Designing a minibinder for a PKD domain-containing protein

How does a small helical protein grip a surface that is partly greasy, partly polar and dotted with negative charge? The site on our target, a PKD domain-containing protein from Methanococcoides, spreads hydrophobic side chains, acids and exposed backbone across strands and loops. Covering it means displacing water, and each polar group that loses its water needs a new partner.

The target sequence is: SWAWDVNNNGTVDHTTQYPVHTYTIPGLYTVNLTVSNGNGTDTQIKTNYITVIEPVMPVADFTANVTEGIAPLTVAFTDLSTDASTWSWDIDDNGTEDYSSQNIVHTYDTVGLYTVNLTVSNINGTDSEVKTSYINVTAVPILPVSDFSANVTEGHVPLTVSFTDLSSSASTWSWDIDDNGT

The starting binder, 73 residues long, is: MLDPEILEKLLNSPDDPKLIKHLAMIAQIMKSGNAGEHPEAMKYLFRNARNHMMRMEKLRRRLEEEMAAARRR

Co-folded model of the target and the binder:
Amino acid sequence: SWAWDVNNNGTVDHTTQYPVHTYTIPGLYTVNLTVSNGNGTDTQIKTNYITVIEPVMPVADFTANVTEGIAPLTVAFTDLSTDASTWSWDIDDNGTEDYSSQNIVHTYDTVGLYTVNLTVSNINGTDSEVKTSYINVTAVPILPVSDFSANVTEGHVPLTVSFTDLSSSASTWSWDIDDNGT
Amino acid sequence: MLDPEILEKLLNSPDDPKLIKHLAMIAQIMKSGNAGEHPEAMKYLFRNARNHMMRMEKLRRRLEEEMAAARRR
């Protein structure tokens, strides 16, 4: 007869000569077999004989050489994932794969704040890294330019003059029409 | 608003049960003198421990980003 205790917990798990056992929990298992016949018994224990480990799952991660700049902005994304064999980049988080190489270079032509999503996989599974609002693409600043005109620039007293602003991109104005510091 | 599950995972990172389990398995193999008998298992245990630490670091970074965003509101 056979008494198999396949995790050495004091409970006999199988009583056949050639059992098949499935370990579902990772760990080191000590196996204890007791055999007997009409004349006696014998026990063999093999300490930490079976090693059950979790599958190695991938972990997604990445970095960028720059995260902000004026359009058009060229960004090099570098994979920092572990145990990955495929890469799927969504550089604006619109749900559509944009690139499938391990490391990529992308140029953002449009001003915006972009979320970048890297999904990686191996035979055991997938993982994603999402960096929300990671790339900030801005516009070129527009500076104000001042200019003005007058309807008349000479005449007899009393002379009424009408000034017209010709400035571009201005939001406030300050007129010094009697430059008495001069 | 902070997700209570995310906050709890960050606070428990140093005592992560899966990391502790992987390290304990490595220690038991080394204590028994069986490291040479289980070279592939040792390799995968170290890779799993590293990958688990990396996942915890990613979770910590996301929590910090959420806290920073909440403060800007």
């Amino acid at each position: 007869s056979w008494a198999w205790d396949v995790n050495n917990n004091g409970t006999v798990d199988h009583t056949t000569q050639y059992p098949v056992h499935t370990y579902t929990i990772p760990g080191l298992y000590t196996v204890n077999l007791t055999v007997s016949n009409g004349n006696g018994t014998d026990t063999q224990i093999k300490t930490n004989y079976i090693t059950v480990i979790e599958p190695v799952m991938p972990v997604a991660d990445f970095t960028a050489n720059v995260t902000e700049g004026i359009a058009p902005l060229t960004v090099a994304f570098t994979d920092l994932s572990t145990d990955a064999s495929t890469w799927s980049w969504d550089i604006d988080d619109n749900g559509t794969e944009d690139y499938s190489s391990q490391n990529i270079v992308h140029t953002y032509d449009t001003v915006g704040l972009y979320t970048v999503n890297l999904t990686v996989s191996n035979i055991n599974g997938t993982d994603s890294e999402v960096k929300t609002s990671y790339i900030n693409v801005t516009a070129v600043p527009i500076l104000p330019v001042s200019d003005f005109s007058a309807n008349v620039t000479e005449g007899h007293v009393p002379l009424t003059v009408s000034f017209t602003d010709l400035s571009s991109s201005a939001s406030t104005w300050s007129w010094d029409i009697d430059d008495n510091g001069t | 608003m902070l997700d209570p599950e995310i906050l709890e995972k960050l606070l428990n990172s140093p005592d992560d049960p899966k990391l502790i389990k992987h390290l304990a398995m490595i220690a038991q193999i080394m204590k028994s003198g069986n490291a040479g008998e289980h070279p592939e298992a040792m390799k995968y245990l170290f890779r799993n421990a590293r990958n688990h630490m990396m996942r915890m670091e990613k979770l910590r970074r996301r929590l910090e980003e959420e806290m920073a965003a909440a403060r800007r509101r």

All structures and outcomes here are computed rather than measured, with each effect judged by comparing how a model rates the predicted interfaces. Every design is made from the best one so far, the parent sequence. At the outset, the binder's second helix rests against the target's Pro26, Gly27 and Leu28, and its third helix follows the target from Thr51 to Asp61.

What does Pro39Lys do? The binder's Pro39 sits early in the third helix and has no lasting contact with the target. The substitution is predicted to strengthen binding and enters the parent sequence. Lys39 also stays off the target, but the binder's Asn34 gains a hydrogen bond to the backbone of target Thr47, while its His22 and Met54 stop touching target Glu54 and Asp61, respectively. Proline constrains the backbone, so removing it may let the helix settle differently.

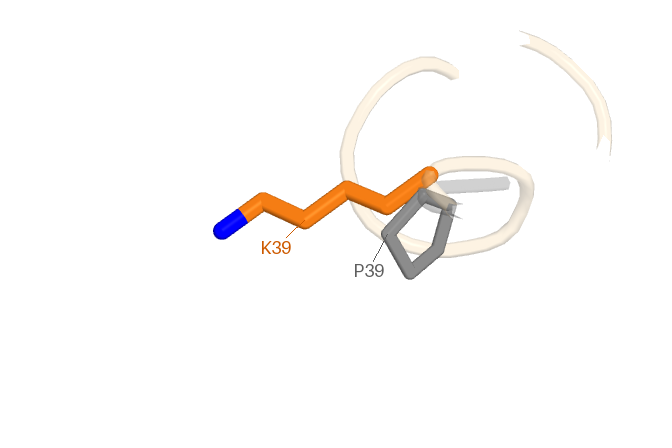
Pro39Lys, with the old side chain in gray and the new one in orange; target residues are blue in these close-ups, though none is near enough to appear here. Only one of the repeated predictions is pictured each time, with dashes for its possible hydrogen bonds; some don't hold up in repeat predictions, and the text doesn't count them.

How does Met54Lys fare? The binder's Met54, further along the third helix, lies against target Val59 and Thr82. The result is a large predicted loss, and the parent sequence stands. No reliable bound arrangement emerges, so there are no new contacts to explain why this sequence takes the lysine so poorly.

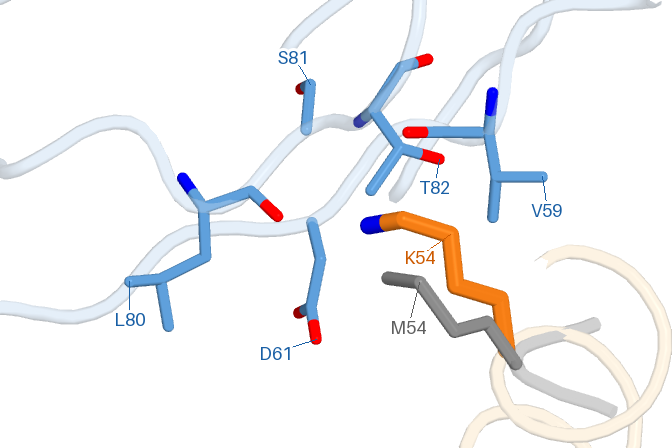
Met54Lys laid onto the earlier design's pose, with target Val59, Asp61, Leu80, Ser81 and Thr82.

What about Asn34Met together with Tyr44Leu? In the third helix, the binder's Asn34 hydrogen bonds to the backbone of target Thr47 and Asn48, and its Tyr44 covers target Ile53 and Val56. Predicted binding is about the same, so neither is kept. Met34 loses those bonds and Leu44 reaches only Ile53, while the binder's Arg55 comes to rest on target Val59. The lost contacts may be worth little, or opposing effects may cancel.

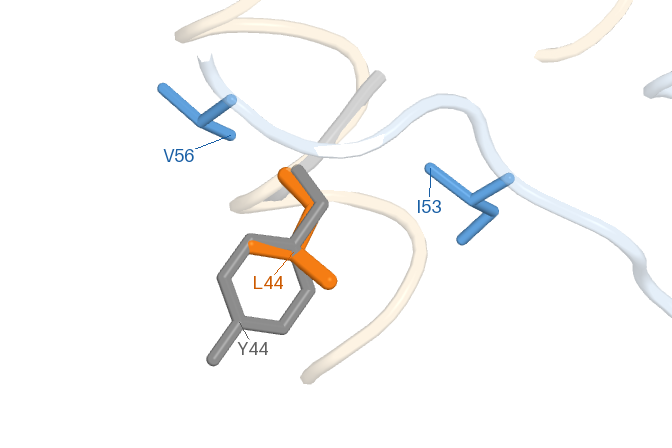
Tyr44Leu beside target Ile53 and Val56.

Does His22Asn make a difference? In the current parent sequence, this second-helix histidine has no steady partner on the target. The substitution is predicted to weaken binding greatly and is set aside. The model cannot place the binder with confidence, and the contacts offer no explanation.

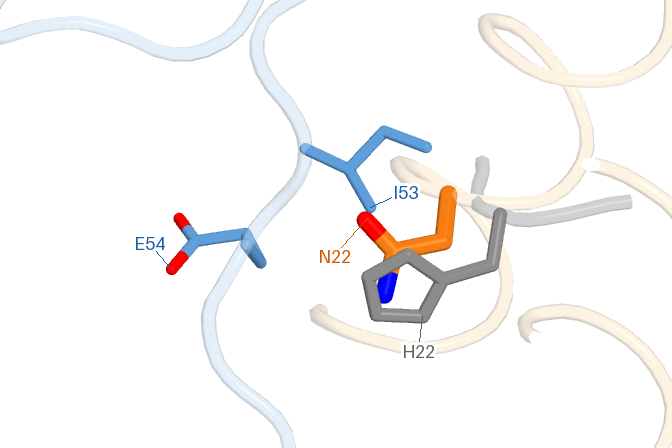
His22Asn with target Ile53 and Glu54.

What happens with His38Lys? The binder's His38, in the third helix, hydrogen bonds to the backbone of target Tyr49. A large predicted loss follows, and histidine stays. The binding position becomes uncertain, so any reason is a guess, but a long, charged lysine may be unable to reproduce the bonding geometry of a compact ring.

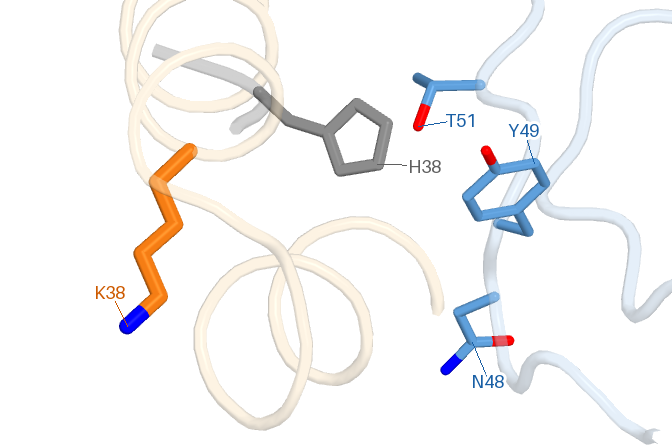
His38Lys overlaid on the earlier design's pose, with target Asn48, Tyr49 and Thr51.

How do Asn34Gln and Phe46Lys work as a pair? The binder's Asn34 bonds to the backbone of target Thr47 and Asn48, whereas Phe46, on the same helix, makes no regular contact. Predicted binding hardly moves, and the parent sequence is retained. Gln34 keeps the bond to the Thr47 backbone and also bonds to target Asn48, as the binder's Gln28 now does. Lys46 finds no partner. One amide seems able to stand in for the other.

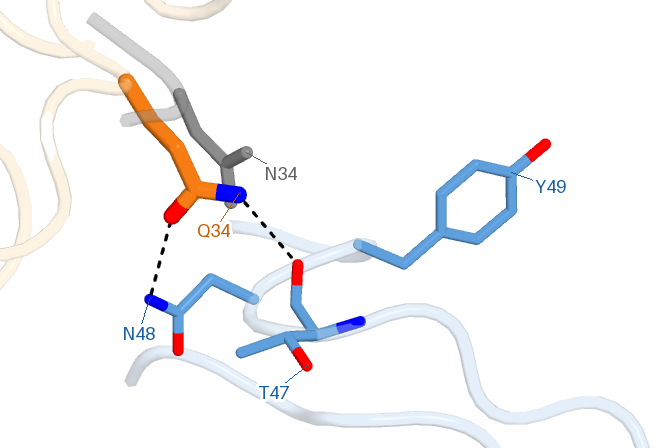
Asn34Gln near target Thr47, Asn48 and Tyr49.

What if Asp16Ala accompanies Met54Lys? The binder's Asp16, in the second helix, has no stable target contact, and its Met54 leans on target Val59 and Thr82. This design brings a predicted gain, and both substitutions are carried forward. Lys54 preserves that packing, adds packing and a salt bridge with target Asp61, and hydrogen bonds to the backbone of target Leu80. The binder's Arg55 picks up target Val59 and a salt bridge to Asp127. In exchange, the binder's Lys18, Asn34 and Lys58 lose contacts with target Glu54, Thr47 and Val59, respectively.

Lysine looks suited to this spot, with a hydrocarbon stem that packs like methionine and a charged tip for the nearby acid. Yet alone it gives a large predicted loss, so its effect depends on position 16. Removing a negative charge there might ease the approach to an acidic target, though the contacts do not show how the two cooperate.

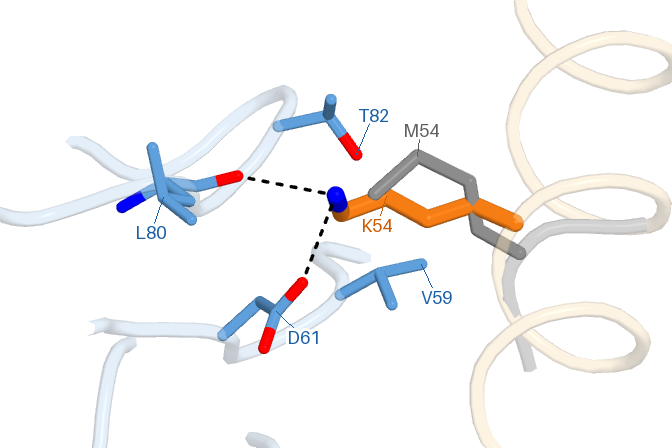
Met54Lys among target Val59, Asp61, Leu80 and Thr82.

What comes of combining His38Asn, Arg47His and Asn48Ser in the third helix? The binder's His38 now bonds to target Thr51 and the backbone of target Asn48. Its Arg47 forms a salt bridge with target Asp83, its own Asn48 bonds to the backbone of target Glu54, and both touch target Val56. Together the substitutions are predicted to weaken binding sharply, and all are dropped.

Asn38 and Ser48 only graze the target, while His47 still meets Val56 and Asp83 but trades the salt bridge for a hydrogen bond. The binder's Arg50 loses target Thr82 and Asp83, and its Asn51 slips off target Val59, although some packing appears elsewhere. The shorter side chains probably lack the necessary reach, but no single one can be blamed.

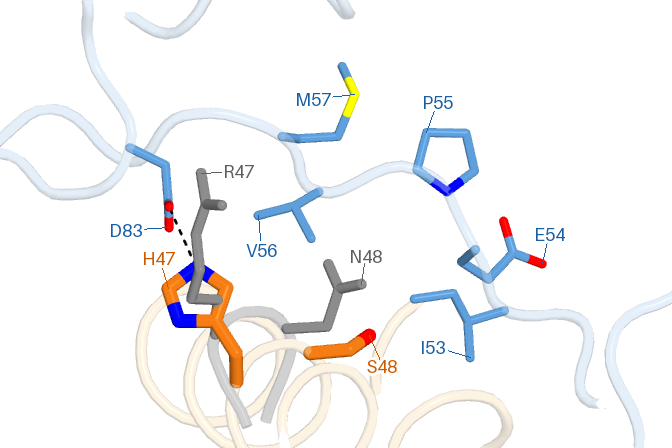
Arg47His and Asn48Ser, with target Ile53 through Met57 and Asp83.

And His38Arg with Asn51Glu? The binder's His38 bonds to target Asn48 and Thr51, while its Asn51 rests on target Val59 and hydrogen bonds to Thr82, Asp83 and the Met57 backbone. The predicted loss is large, leaving the parent sequence unchanged. The model finds no convincing placement. Glutamate lacks asparagine's hydrogen bond donor and would put negative charge beside Asp83, a plausible cause, though the bulky arginine could also be responsible.

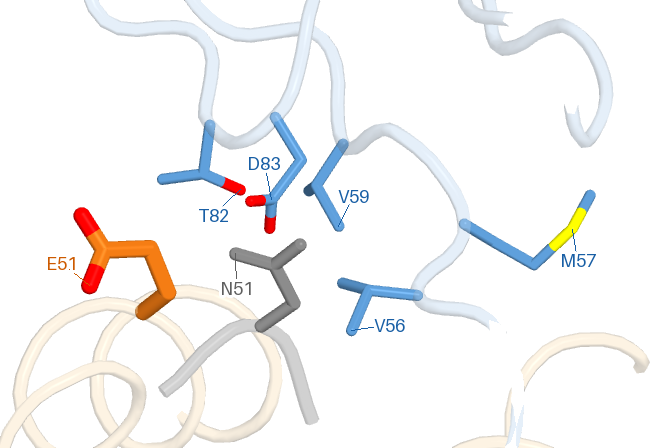
Asn51Glu with target Val56, Met57, Val59, Thr82 and Asp83.

Where do Asp15Ser and Asn34Gln lead? The binder's Asp15, in the second helix, has no consistent target contact, and its Asn34 by now only brushes target Thr47 and Asn48. The pair is predicted to strengthen binding and joins the parent sequence. Gln34 hydrogen bonds to target Asn48 and the Thr47 backbone, while Ser15 remains unengaged. Glutamine's extra carbon may close a gap that was absent when it was tried with Phe46Lys. Losing another acid may help too, and the effects cannot be separated.

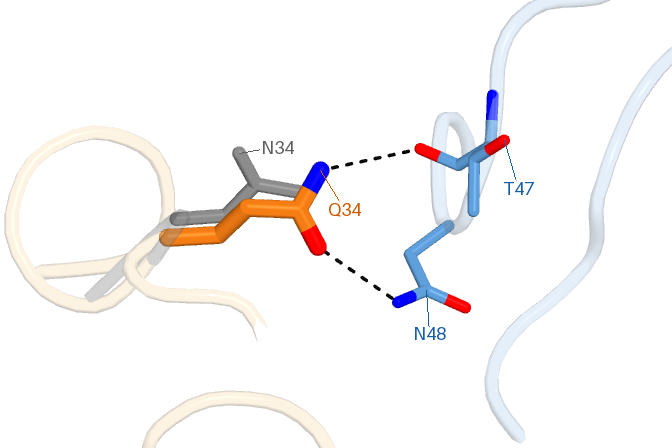
Asn34Gln beside target Thr47 and Asn48.

What is the effect of Ala35Val? The binder's Ala35, early in the third helix, has no steady hold on the target. Predicted binding stays level, and alanine remains. Valine makes no lasting contact either, which may be why the added bulk counts for little.

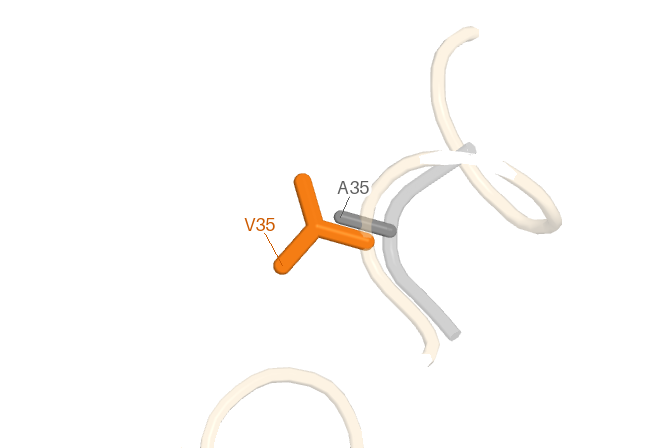
Ala35Val, with no target residue close enough to be drawn.

Does Ser32Ala alter anything? The binder's Ser32, in the second helix, only skims target Asn48. There is essentially no predicted change, so the parent sequence keeps serine. Alanine's contact is just as faint, suggesting that the hydroxyl contributes little in this setting.

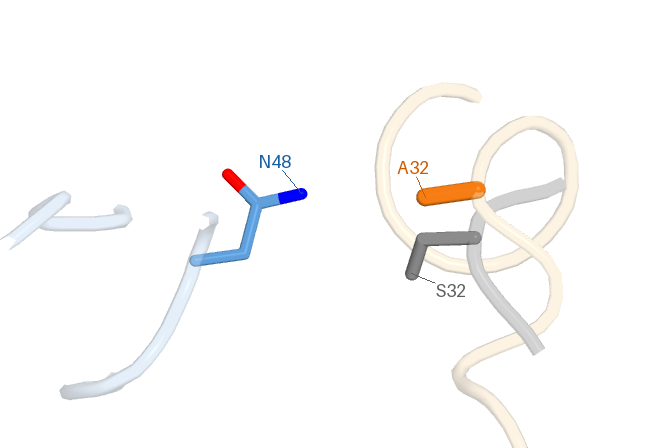
Ser32Ala next to target Asn48.

How do His22Asn, Ala35Val and Tyr44Leu behave together? The binder's His22 now lies against target Glu54 and hydrogen bonds to it, its Ala35 has no partner, and its Tyr44 spans target Ile53 and Val56. The outcome is a predicted gain, and all three are adopted. Asn22 keeps the hydrogen bond without the packing, Val35 stays off the target, and Leu44 touches Ile53 alone. The binder's His52 now meets target Glu54 and its Ser32 bonds to target Asn48, while its Lys58 leaves target Asp61.

Each substitution has appeared before without a predicted gain, and His22Asn with a large loss. Smaller side chains at positions 22 and 44 may let the helices seat differently in this parent sequence, but none can take the credit alone.

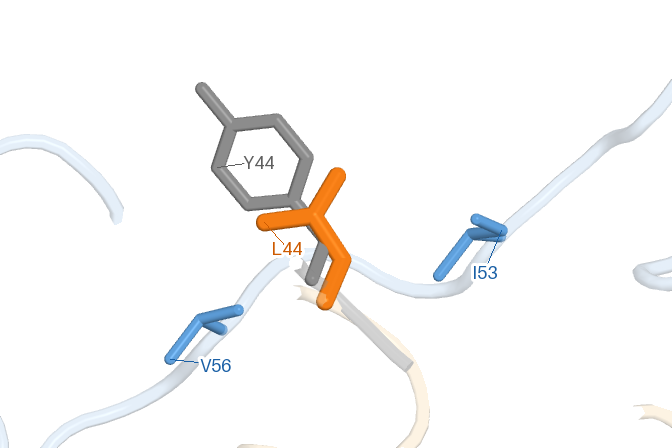
Tyr44Leu with target Ile53 and Val56.

What does Arg62Lys bring? The binder's Arg62, late in the third helix, forms no persistent target contact. Predicted binding is much the same, and the substitution is not kept. Lys62 is equally unattached and carries the same charge, so the target probably sees little difference.

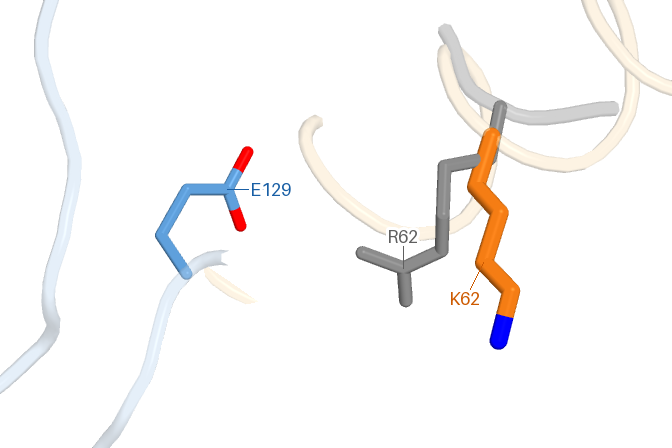
Arg62Lys near target Glu129.

What about Asp3Glu, Lys21Thr and Arg73Gln? The binder's Asp3 and Arg73 lie in terminal loops without steady target contacts, while its Lys21, in the second helix, hydrogen bonds to the backbone of target Pro26. The design is predicted to bind about as well as the parent sequence, which stays in place. Thr21 scarcely reaches Pro26, and Glu3 and Gln73 remain free. The lysine's bond may be dispensable, unless the other substitutions offset its loss.

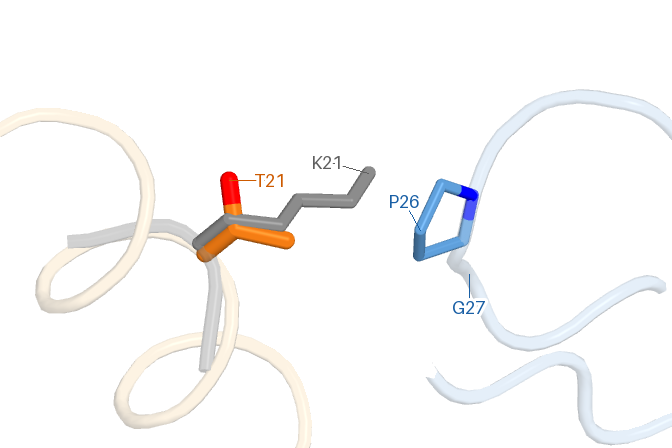
Lys21Thr with target Pro26 and Gly27.

The best design overall carries Asp15Ser, Asp16Ala, His22Asn, Asn34Gln, Ala35Val, Pro39Lys, Tyr44Leu and Met54Lys. It shows a large predicted gain over the start, and its interface is modelled with confidence.

Its sequence is: MLDPEILEKLLNSPSAPKLIKNLAMIAQIMKSGQVGEHKEAMKLLFRNARNHMKRMEKLRRRLEEEMAAARRR

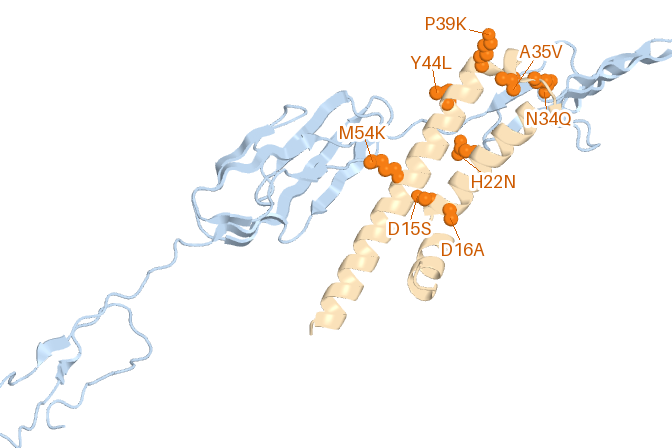
The whole final complex, with the target in pale blue, the binder in pale orange and side chains that differ from the start as orange spheres.

For this target, the predictions favor modest hydrophobic packing surrounded by well-placed hydrogen bonds. The binder's Met25 and Ile29 cover target Leu28, and its Leu44 and Leu45 cover target Ile53. Amides and histidine serve the polar groups: the binder's Gln34 and His38 engage target Thr47, Asn48 and Thr51, its Asn22, Asn48 and His52 engage target Glu54, and its Asn51 links target Met57, Thr82 and Asp83. Long, positive side chains answer the other acids, with the binder's Arg47 and Arg50 at target Asp83, Lys54 and Arg61 at target Asp61, and Lys58 at target Asp127 and Glu129.

The predictions argue against replacing the binder's His38, since every design that does so suffers a large predicted loss. Less directly, they disfavor shortening its Arg47 and Asn48 or placing an acid at position 51. They favor lysine over proline at position 39, and designs that shed the acids at 15 and 16. At binder positions 22 and 54, the same substitution appears in both a predicted loss and a predicted gain, so those side chains are best judged together with the sequence around them.